The starting design is an antibody Fv, modelled with both its VH and VL domains resting against a nucleotidyltransferase family protein from an unclassified Flavobacterium.

Target sequence: MSSFGLSSNYITKINSVFHQYFNIDEVIIFGSRAKGNYRDNSDIDLAIKGKLIDLSTLQQIENKLEELYIPNFIDLIIFDKIENPHLVNHINRVGKQFYKKGKSY

Starting design: VH: QVQLQQPGAELVKPGTSMKLSCKASGYITDKSAMHWVKQRPGQGLEWIGMIFAVDGKAKYNENFKSKATLTVDKSSSTAYMQFSSLTSEDSAVYYCVRVIYSDDYDGEPDIYWGQGTTLTVSS VL: DIVLTQSPASLAVSLGQRATISCRASESVKGFGFIGLHWYQQKPGQPPKLLIFRASELISGIPVRFSGSGSRTDFTLTINPVEADDVATYYCHQGSDSSSTFGSGTKLEIK

Modelled complex:
């Protein structure tokens, strides 16, 4: 089963990284994969929602995601630090839940 | 077709303040952000700041926070950059740049540059 | 703020040869929406003209002899083959959510 044009294996690997961080409450996928107009090589655009997530932690998460050897580029941002209202509006309008803390299958 | 109209040249004295204008063809909608870029003669491009039309919030390059104030008047479809207390170091070409955001957000950009205003600050 | 370091500062290339311009970012550059590393061409007396969007996406109407590559911190603009019309200054540009930075520029000349 795939979601957002991604294999369930890739989704599981990505979420295993987010699970390591207790202060991540939710991750939202946006962009083409959330809209459904992606190509196979489209980026994976993710916004992290949580408390007290700083840039050092974001860098750690990015490094762990690169070690998964997923061929798509993963763009990761901290939602509460977004300063462009058009990006916030885009995520709020088209974004879909990719990860939720405490949720299992 | 000309998207942004800027005065070609302005000559002013040191110590004055002034407002450079950038008039957009059509309406500056809530989907627009207006940027300003400085270029001194023979030198590179420096980003000054930007303003979102939707809420009027501006962001500035730290080096320009005390020098420039950005505004947008949607009723006149005009963006403005106001200088405080001009010096000879402010002599440069100033470009306005219009960025239009689409619902797609990830498509080919809709970005338009003005022709620039040559500002000369001379005593 | 991200610092963009371009090299070389100037470049002389024979007509028909390849020109390669490098841009290095002080921090990793993301690539989605209007956020990313872009390349501009500027001729004297003219505003900059956008060539490449988000590292490698060629803008409609720009000749295919312009190409961009790279990711994260290391980016390259390639012009192949170089033509007389390509004499200009080239800037890399990083656009972000709420800020923007330009490289110092690379002047291309025909030798």
């Amino acid at each position: 089963m795939s979601s957002f044009g991604l294999s369930s294996n890739y989704i599981t690997k990505i979420n295993s990284v987010f699970h390591q961080y207790f202060n991540i409450d939710e991750v939202i996928i946006f962009g083409s994969r959330a809209k459904g107009n992606y190509r196979d090589n489209s980026d994976i655009d993710l916004a992290i929602k949580g408390k007290l997530i700083d840039l050092s932690t974001l860098q750690q998460i990015e490094n762990k995601l690169e070690e998964l050897y997923i061929p798509n580029f993963i763009d990761l941002i901290i939602f509460d630090k977004i300063e462009n209202p058009h990006l916030v509006n885009h995520i709020n309008r088209v974004g879909k839940q990719f990860y939720k803390k405490g949720k299992s299958y | 077709q000309v998207q942004l109209q800027q005065p070609g040249a302005e000559l002013v004295k040191p110590g004055t303040s002034m407002k450079l204008s950038c008039k957009a063809s059509g309406y500056i909608t809530d989907k627009s952000a207006m940027h300003w870029v400085k270029q001194r003669p023979g030198q590179g491009l420096e980003w000054i700041g930007m303003i979102f039309a939707v809420d009027g919030k501006a962001k500035y390059n730290e080096n320009f926070k005390s020098k420039a104030t950005l505004t947008v008047d949607k009723s006149s479809s005009t963006a403005y950059m106001q200088f405080s207390s001009l010096t000879s170091e402010d002599s440069a070409v100033y470009y306005c740049v219009r960025v239009i955001y689409s619902d797609d957000y990830d498509g080919e950009p809709d970005i338009y540059w003005g022709q620039g205003t040559t500002l000369t600050v001379s005593s | 703020d991200i610092v963009l370091t371009q090299s070389p500062a100037s470049l002389a290339v024979s007509l028909g040869q390849r020109a390669t311009i490098s841009c290095r970012a002080s921090e990793s550059v993301k690539g989605f929406g209007f956020i990313g590393l872009h390349w501009y061409q500027q001729k004297p007396g003219q505003p900059p003209k956008l060539l490449i969007f988000r590292a490698s996406e060629l803008i409609s109407g720009i000749p295919v002899r312009f190409s961009g590559s790279g990711s994260r911190t290391d980016f390259t603009l390639t012009i192949n083959p170089v033509e007389a019309d390509d004499v200009a200054t080239y800037y890399c540009h990083q656009g972000s959510d709420s800020s923007s930075t330009f490289g110092s520029g690379t002047k291309l000349e025909i030798k």

Residues are numbered sequentially along each chain, not by an antibody scheme. VH F52, V54, Y101 and Y105 gather around target N84 to H90, while VH D103, D104 and D106 form salt bridges with target R93 or K35. VL D97 lies along target I82 to N84, and VL F32 sits among target F30, D45, D75, I77 and L87.

All structures and effects on binding described here are computed, not measured. Each candidate is made from the best design so far, called the parent, and compared with it.

Q: What does the substitution VL F32K do?

A: It is predicted to be harmful. The lysine forms a salt bridge with target D45 but gives up the ring's contacts with target F30, D75, I77 and L87. Nearby, VL K30 loses its hold on target E62, L76 and I77. The new charge pair apparently cannot make up for these losses, and the parent stays.

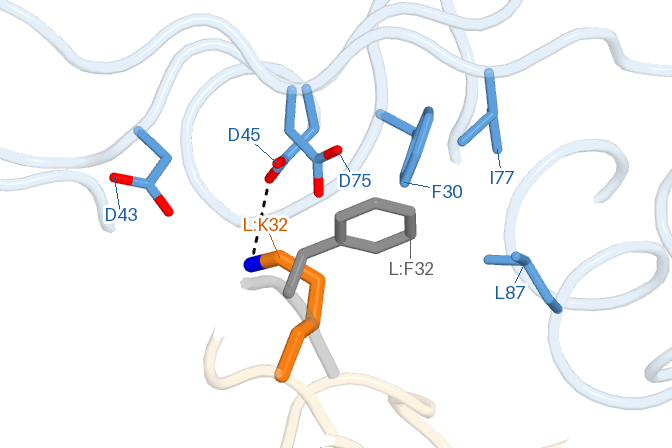
VL F32K is shown near target F30, D45, D75, I77 and L87, with the old side chain gray, the new one orange and the target residues blue. Here and below, any dashes link polar atoms that lie close in one sampled model; the discussion ignores those that don't recur across predictions.

Q: How does a candidate with VH D103A and VH Y105R fare?

A: It is predicted to bind much more weakly and is dropped. In the parent, VH D103 pairs with target R93, and VH Y105 rests on target H86, L87 and H90. The candidate cannot be placed reliably, so its contacts are unknown. Removing an acid and adding a base may be a poor match for this positively charged region, but neither substitution is tested alone.

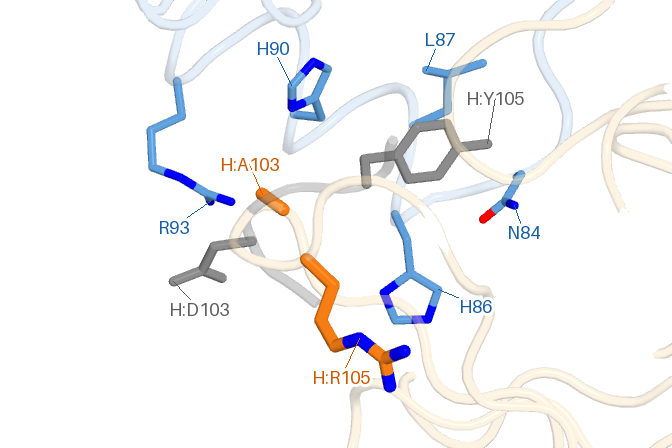
VH D103A and Y105R are overlaid on the parent's pose beside target H86, L87, H90 and R93.

Q: What happens when VL F32D is combined with VL D97N?

A: The pair is predicted to be very harmful, and neither substitution is kept. At VL 32, a well-surrounded ring gives way to a negative charge close to target D45, which probably repels it. VL N97 still touches target N84 but lacks the aspartate's hydrogen bonds to the backbone of target E83 and N84. VH Y101 also loses its hydrogen bond to target N84. Either site could account for much of the damage.

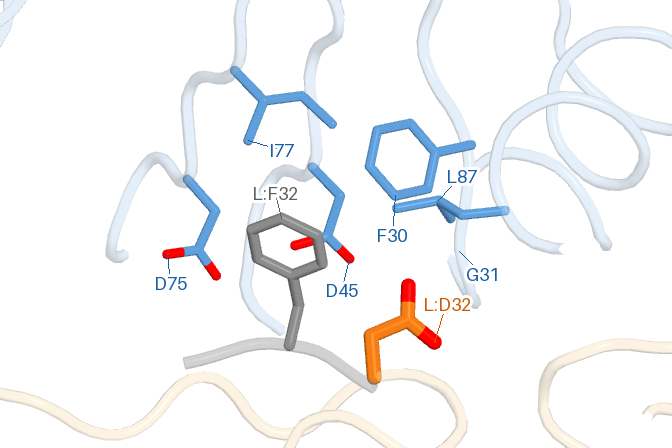
VL F32D is shown among target F30, D45, D75, I77 and L87.

Q: What about VH D106N together with VL I35L?

A: These are predicted to be harmless but bring no gain, so the parent stands. The neutral asparagine loses the salt bridge to target K35 and the hydrogen bond to the backbone of target S32. Leucine at VL 35, like isoleucine, only grazes target L87. The lost bonds seem dispensable here, perhaps because VH D104 also pairs with target K35.

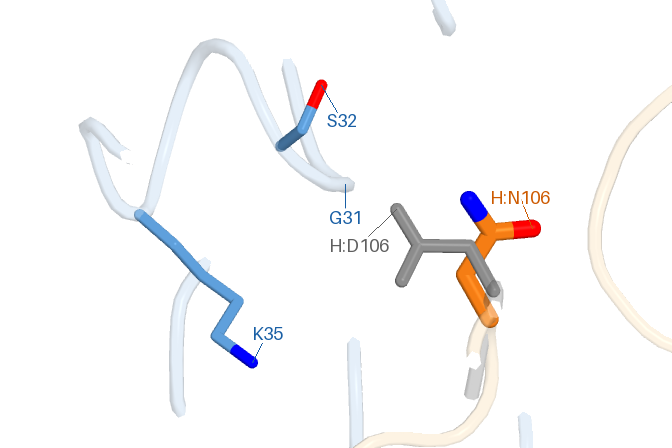
VH D106N appears next to target G31, S32 and K35.

Q: What is the effect of VH Y105H?

A: Predicted binding is about the same, and the substitution is not adopted. Histidine keeps the contacts with target H86 and H90 but not L87. Elsewhere, VL F34 meets target N84 and VH F52 leaves target H86. A smaller aromatic ring appears adequate at this position.

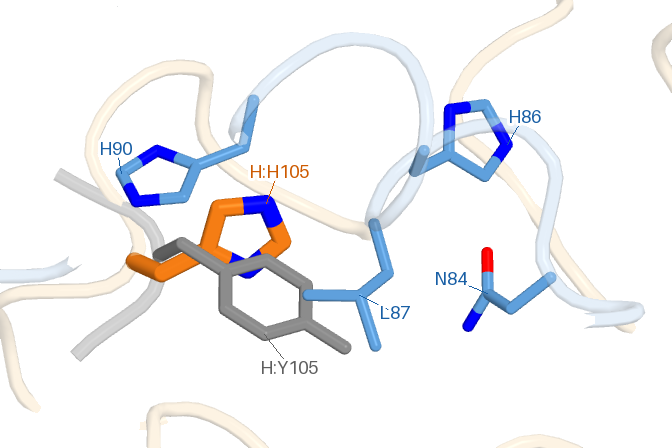
VH Y105H is drawn with target N84, H86, L87 and H90.

Q: How do VH Y105F and VL G31S perform together?

A: This candidate is predicted to bind more tightly and becomes the parent. Phenylalanine covers target H86, L87 and H90 as tyrosine does, suggesting that the hydroxyl is unnecessary. At VL 31, glycine's backbone hydrogen bond to target D75 gives way to light contact between serine and target D43, D45 and D75. Some packing elsewhere, against target H86, I77 and D45, is lost. The contacts do not explain the gain, and this comparison cannot assign it to either substitution.

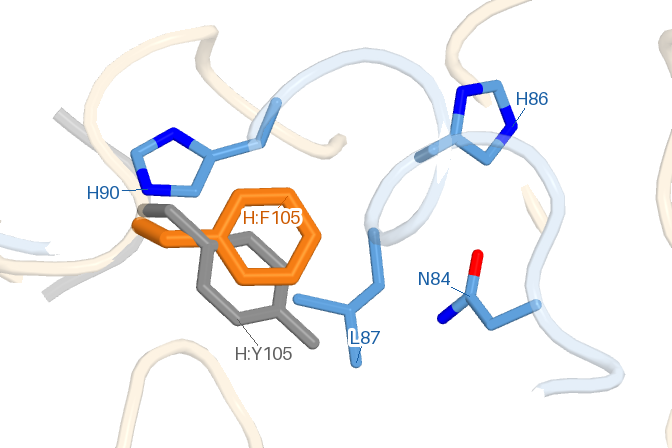
VH Y105F is shown against target N84, H86, L87 and H90.

Q: What does VH D55N do to this parent?

A: It is predicted to be helpful and is carried forward with VH Y105F and VL G31S. Both side chains merely brush target P85 from CDR-H2. The differences lie elsewhere: VH D104 gains a salt bridge to target R93, VL F32 regains target D45, and VH F105 loses target H90. Removing a negative charge near the loop bearing target E83 might help, but no direct contact accounts for the result.

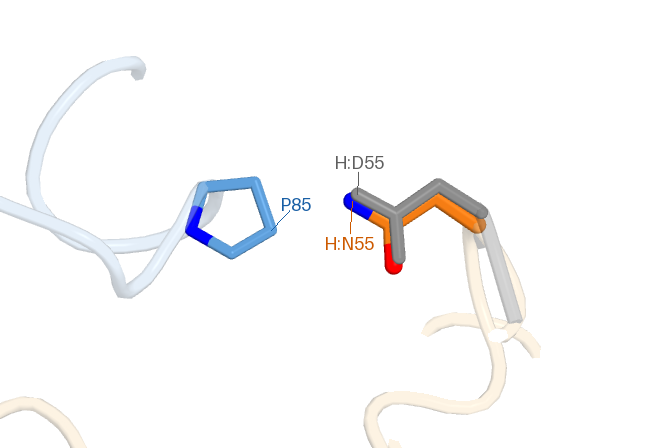
VH D55N is shown beside target P85.

Q: What comes of pairing VH F105D with VL I35F?

A: The candidate is predicted to bind more weakly and is set aside. The aspartate trades the ring's contacts with target N84, H86 and L87 for a salt bridge to target K35 and a hydrogen bond to target H90. VL F35 now leans on target L87, but VH D104 loses its links to target H90 and R93. The new contacts may be worth less than those they displace, though the effects of the two substitutions cannot be separated.

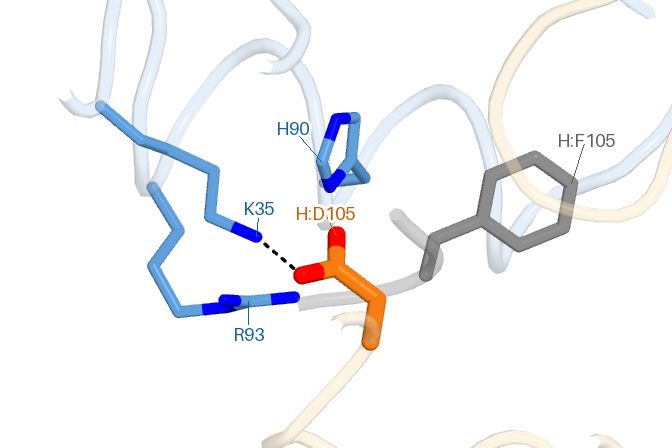
VH F105D is shown near target K35, H90 and R93, with the parent overlaid on the candidate's pose.

Q: And VH D106K with VL K30T?

A: Together they are predicted to be very harmful, leaving the parent in place. The original residues form salt bridges, VH D106 with target K35 and VL K30 with target E62, and VL K30 also bonds to the backbone of target L76. No dependable binding arrangement emerges for the candidate. A lysine facing target K35 could be repelled, and threonine has no charge to offer target E62, so both may contribute.

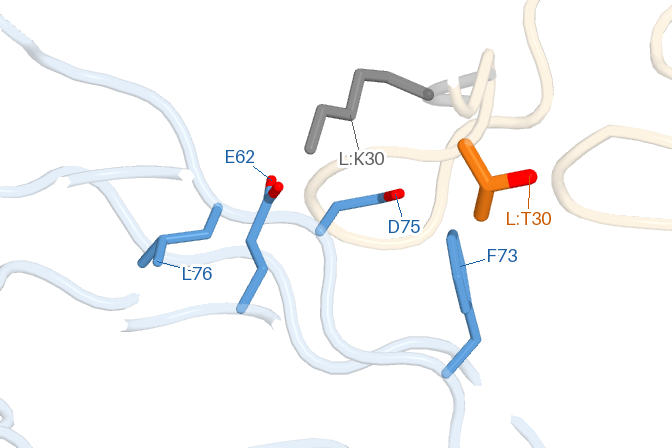
VL K30T is overlaid on the parent's pose near target E62, F73, D75 and L76.

Q: How does VH V54I compare with the parent?

A: It is predicted to be harmless, with no benefit, so valine stays. Both residues rest against target P85 and H86. There seems to be room for the extra carbon, but it reaches no new partner.

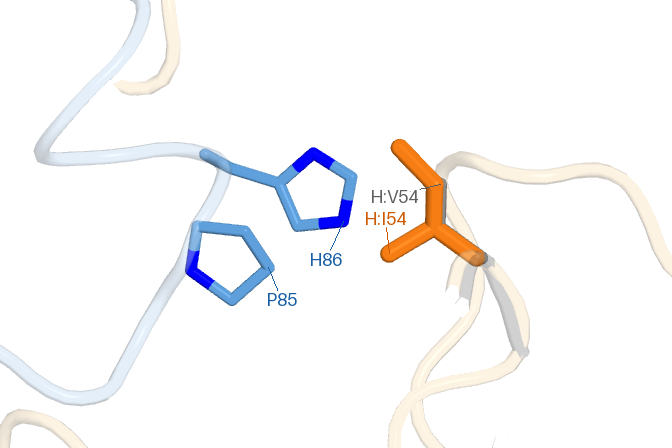
VH V54I is drawn beside target P85 and H86.

Q: What follows from VL F32N?

A: The candidate is predicted to bind far more weakly and is discarded. In the current parent, the phenylalanine touches target F30, G31, D45, L87 and H90, of which asparagine retains only F30. Backbone hydrogen bonds from VL S31 to target D75 and from VL D97 to target N84 also disappear. A small polar amide probably leaves this site poorly filled.

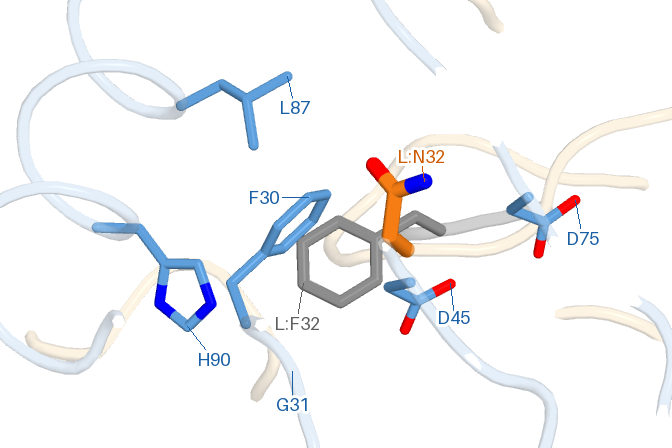
VL F32N is shown among target F30, G31, D45, L87 and H90.

Q: What about VL F32Y?

A: This too is predicted to be very harmful, and phenylalanine remains. Tyrosine keeps target F30 and L87 but meets target D75 and I77 in place of G31, D45 and H90. VL D97 loses its backbone hydrogen bond to target N84. The hydroxyl may be hard to accommodate and shift the ring, although the contacts alone do not explain so large a penalty.

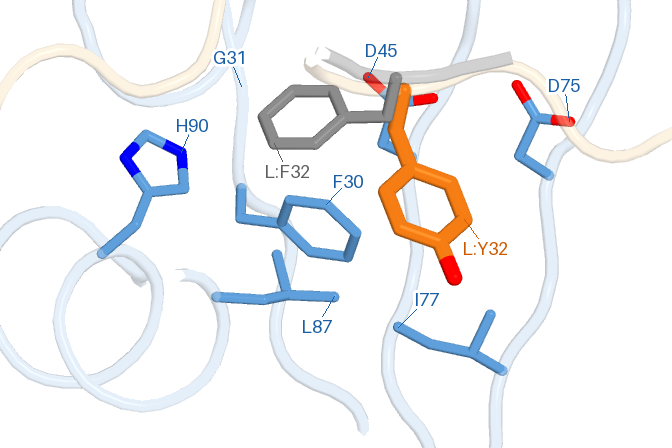
VL F32Y is shown with target F30, G31, D45, D75, I77, L87 and H90.

Q: What is the result of VH K31T?

A: Predicted binding is essentially unchanged, and the parent is retained. Lysine and threonine each make only glancing contact with target H86, so this CDR-H1 side chain probably contributes little.

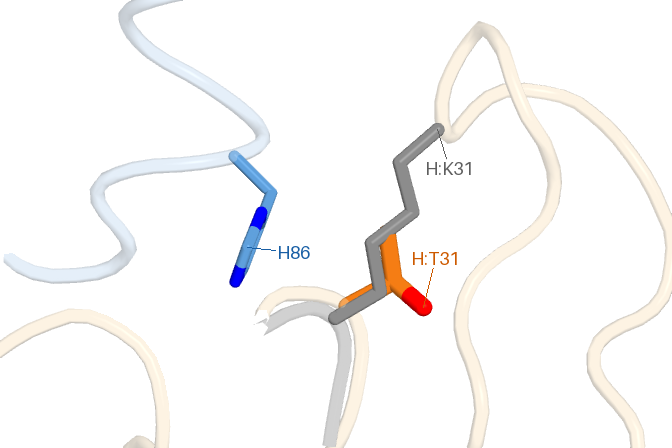
VH K31T appears next to target H86.

Q: What happens when VL S31G restores the original glycine?

A: The reversal is predicted to be harmful, so serine stays. In these models both residues bond to target D75 through their backbone, but with glycine VL D97 loses its backbone hydrogen bond to target N84, while VH F105 regains target H90. This candidate isolates VL 31 and supports a benefit from serine itself. Being less flexible than glycine, it may steady the loop that carries VL F32.

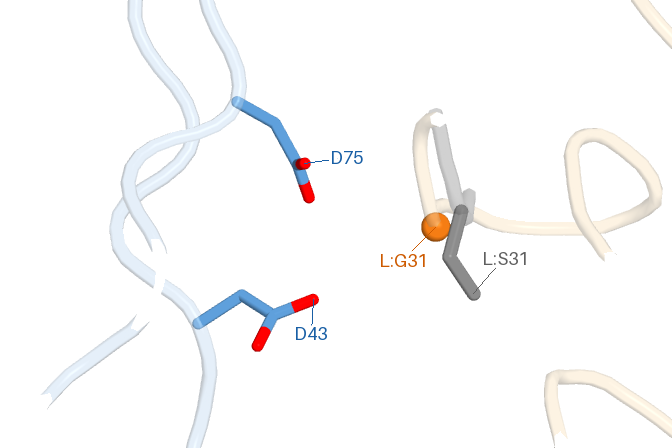
VL S31G is drawn near target D43 and D75.

Q: How does VH D104N fare?

A: It is predicted to bind more weakly and is not kept. The aspartate forms salt bridges with target K35 and R93, and its backbone bonds to target H90. Asparagine manages only a hydrogen bond to target K35, and both VH F105 and VL D97 lose an interaction with target N84. Because the two side chains are similar in size, the missing charge is the likely cause.

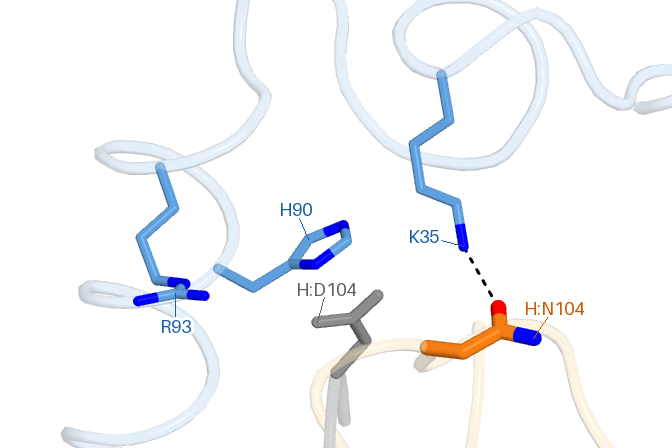
VH D104N is shown with target K35, H90 and R93.

The best design overall carries VH D55N, VH Y105F and VL G31S. It is predicted to bind more tightly than the starting design, and its interface is modelled with moderate confidence.

Final design: VH: QVQLQQPGAELVKPGTSMKLSCKASGYITDKSAMHWVKQRPGQGLEWIGMIFAVNGKAKYNENFKSKATLTVDKSSSTAYMQFSSLTSEDSAVYYCVRVIYSDDFDGEPDIYWGQGTTLTVSS VL: DIVLTQSPASLAVSLGQRATISCRASESVKSFGFIGLHWYQQKPGQPPKLLIFRASELISGIPVRFSGSGSRTDFTLTINPVEADDVATYYCHQGSDSSSTFGSGTKLEIK

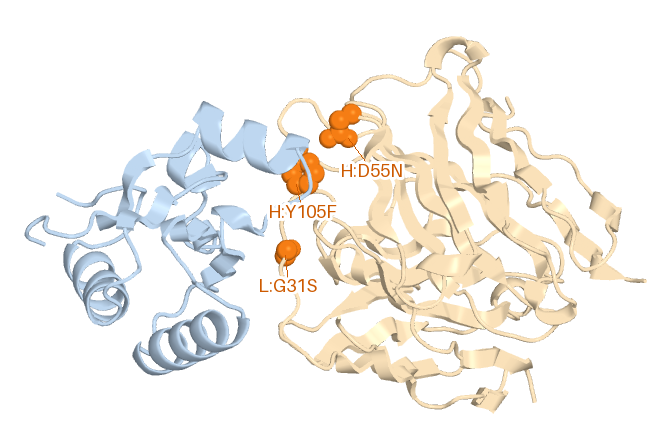
The whole final complex is shown with the target pale blue, the binder pale orange and the side chains that differ from the start as orange spheres.

Against this target, the predictions favor phenylalanine at VL 32, beside target F30 and L87, and an acid at VH 104, within reach of target K35 and R93. An aromatic ring suits VH 105 next to target H86, where tyrosine, histidine and phenylalanine all appear acceptable. Serine is preferred to glycine at VL 31, and asparagine to aspartate at VH 55. VL D97 along target I82 to N84 and VL K30 opposite target E62 also look worth keeping, though each is changed only alongside another substitution. VH 31 and VH 54 tolerate the replacements tried.

The predictions weigh most clearly against polar or charged replacements at VL 32, even tyrosine, and against neutralizing VH D104. With less certainty, because the evidence comes from paired substitutions, they also disfavor arginine or aspartate at VH 105 and lysine at VH 106.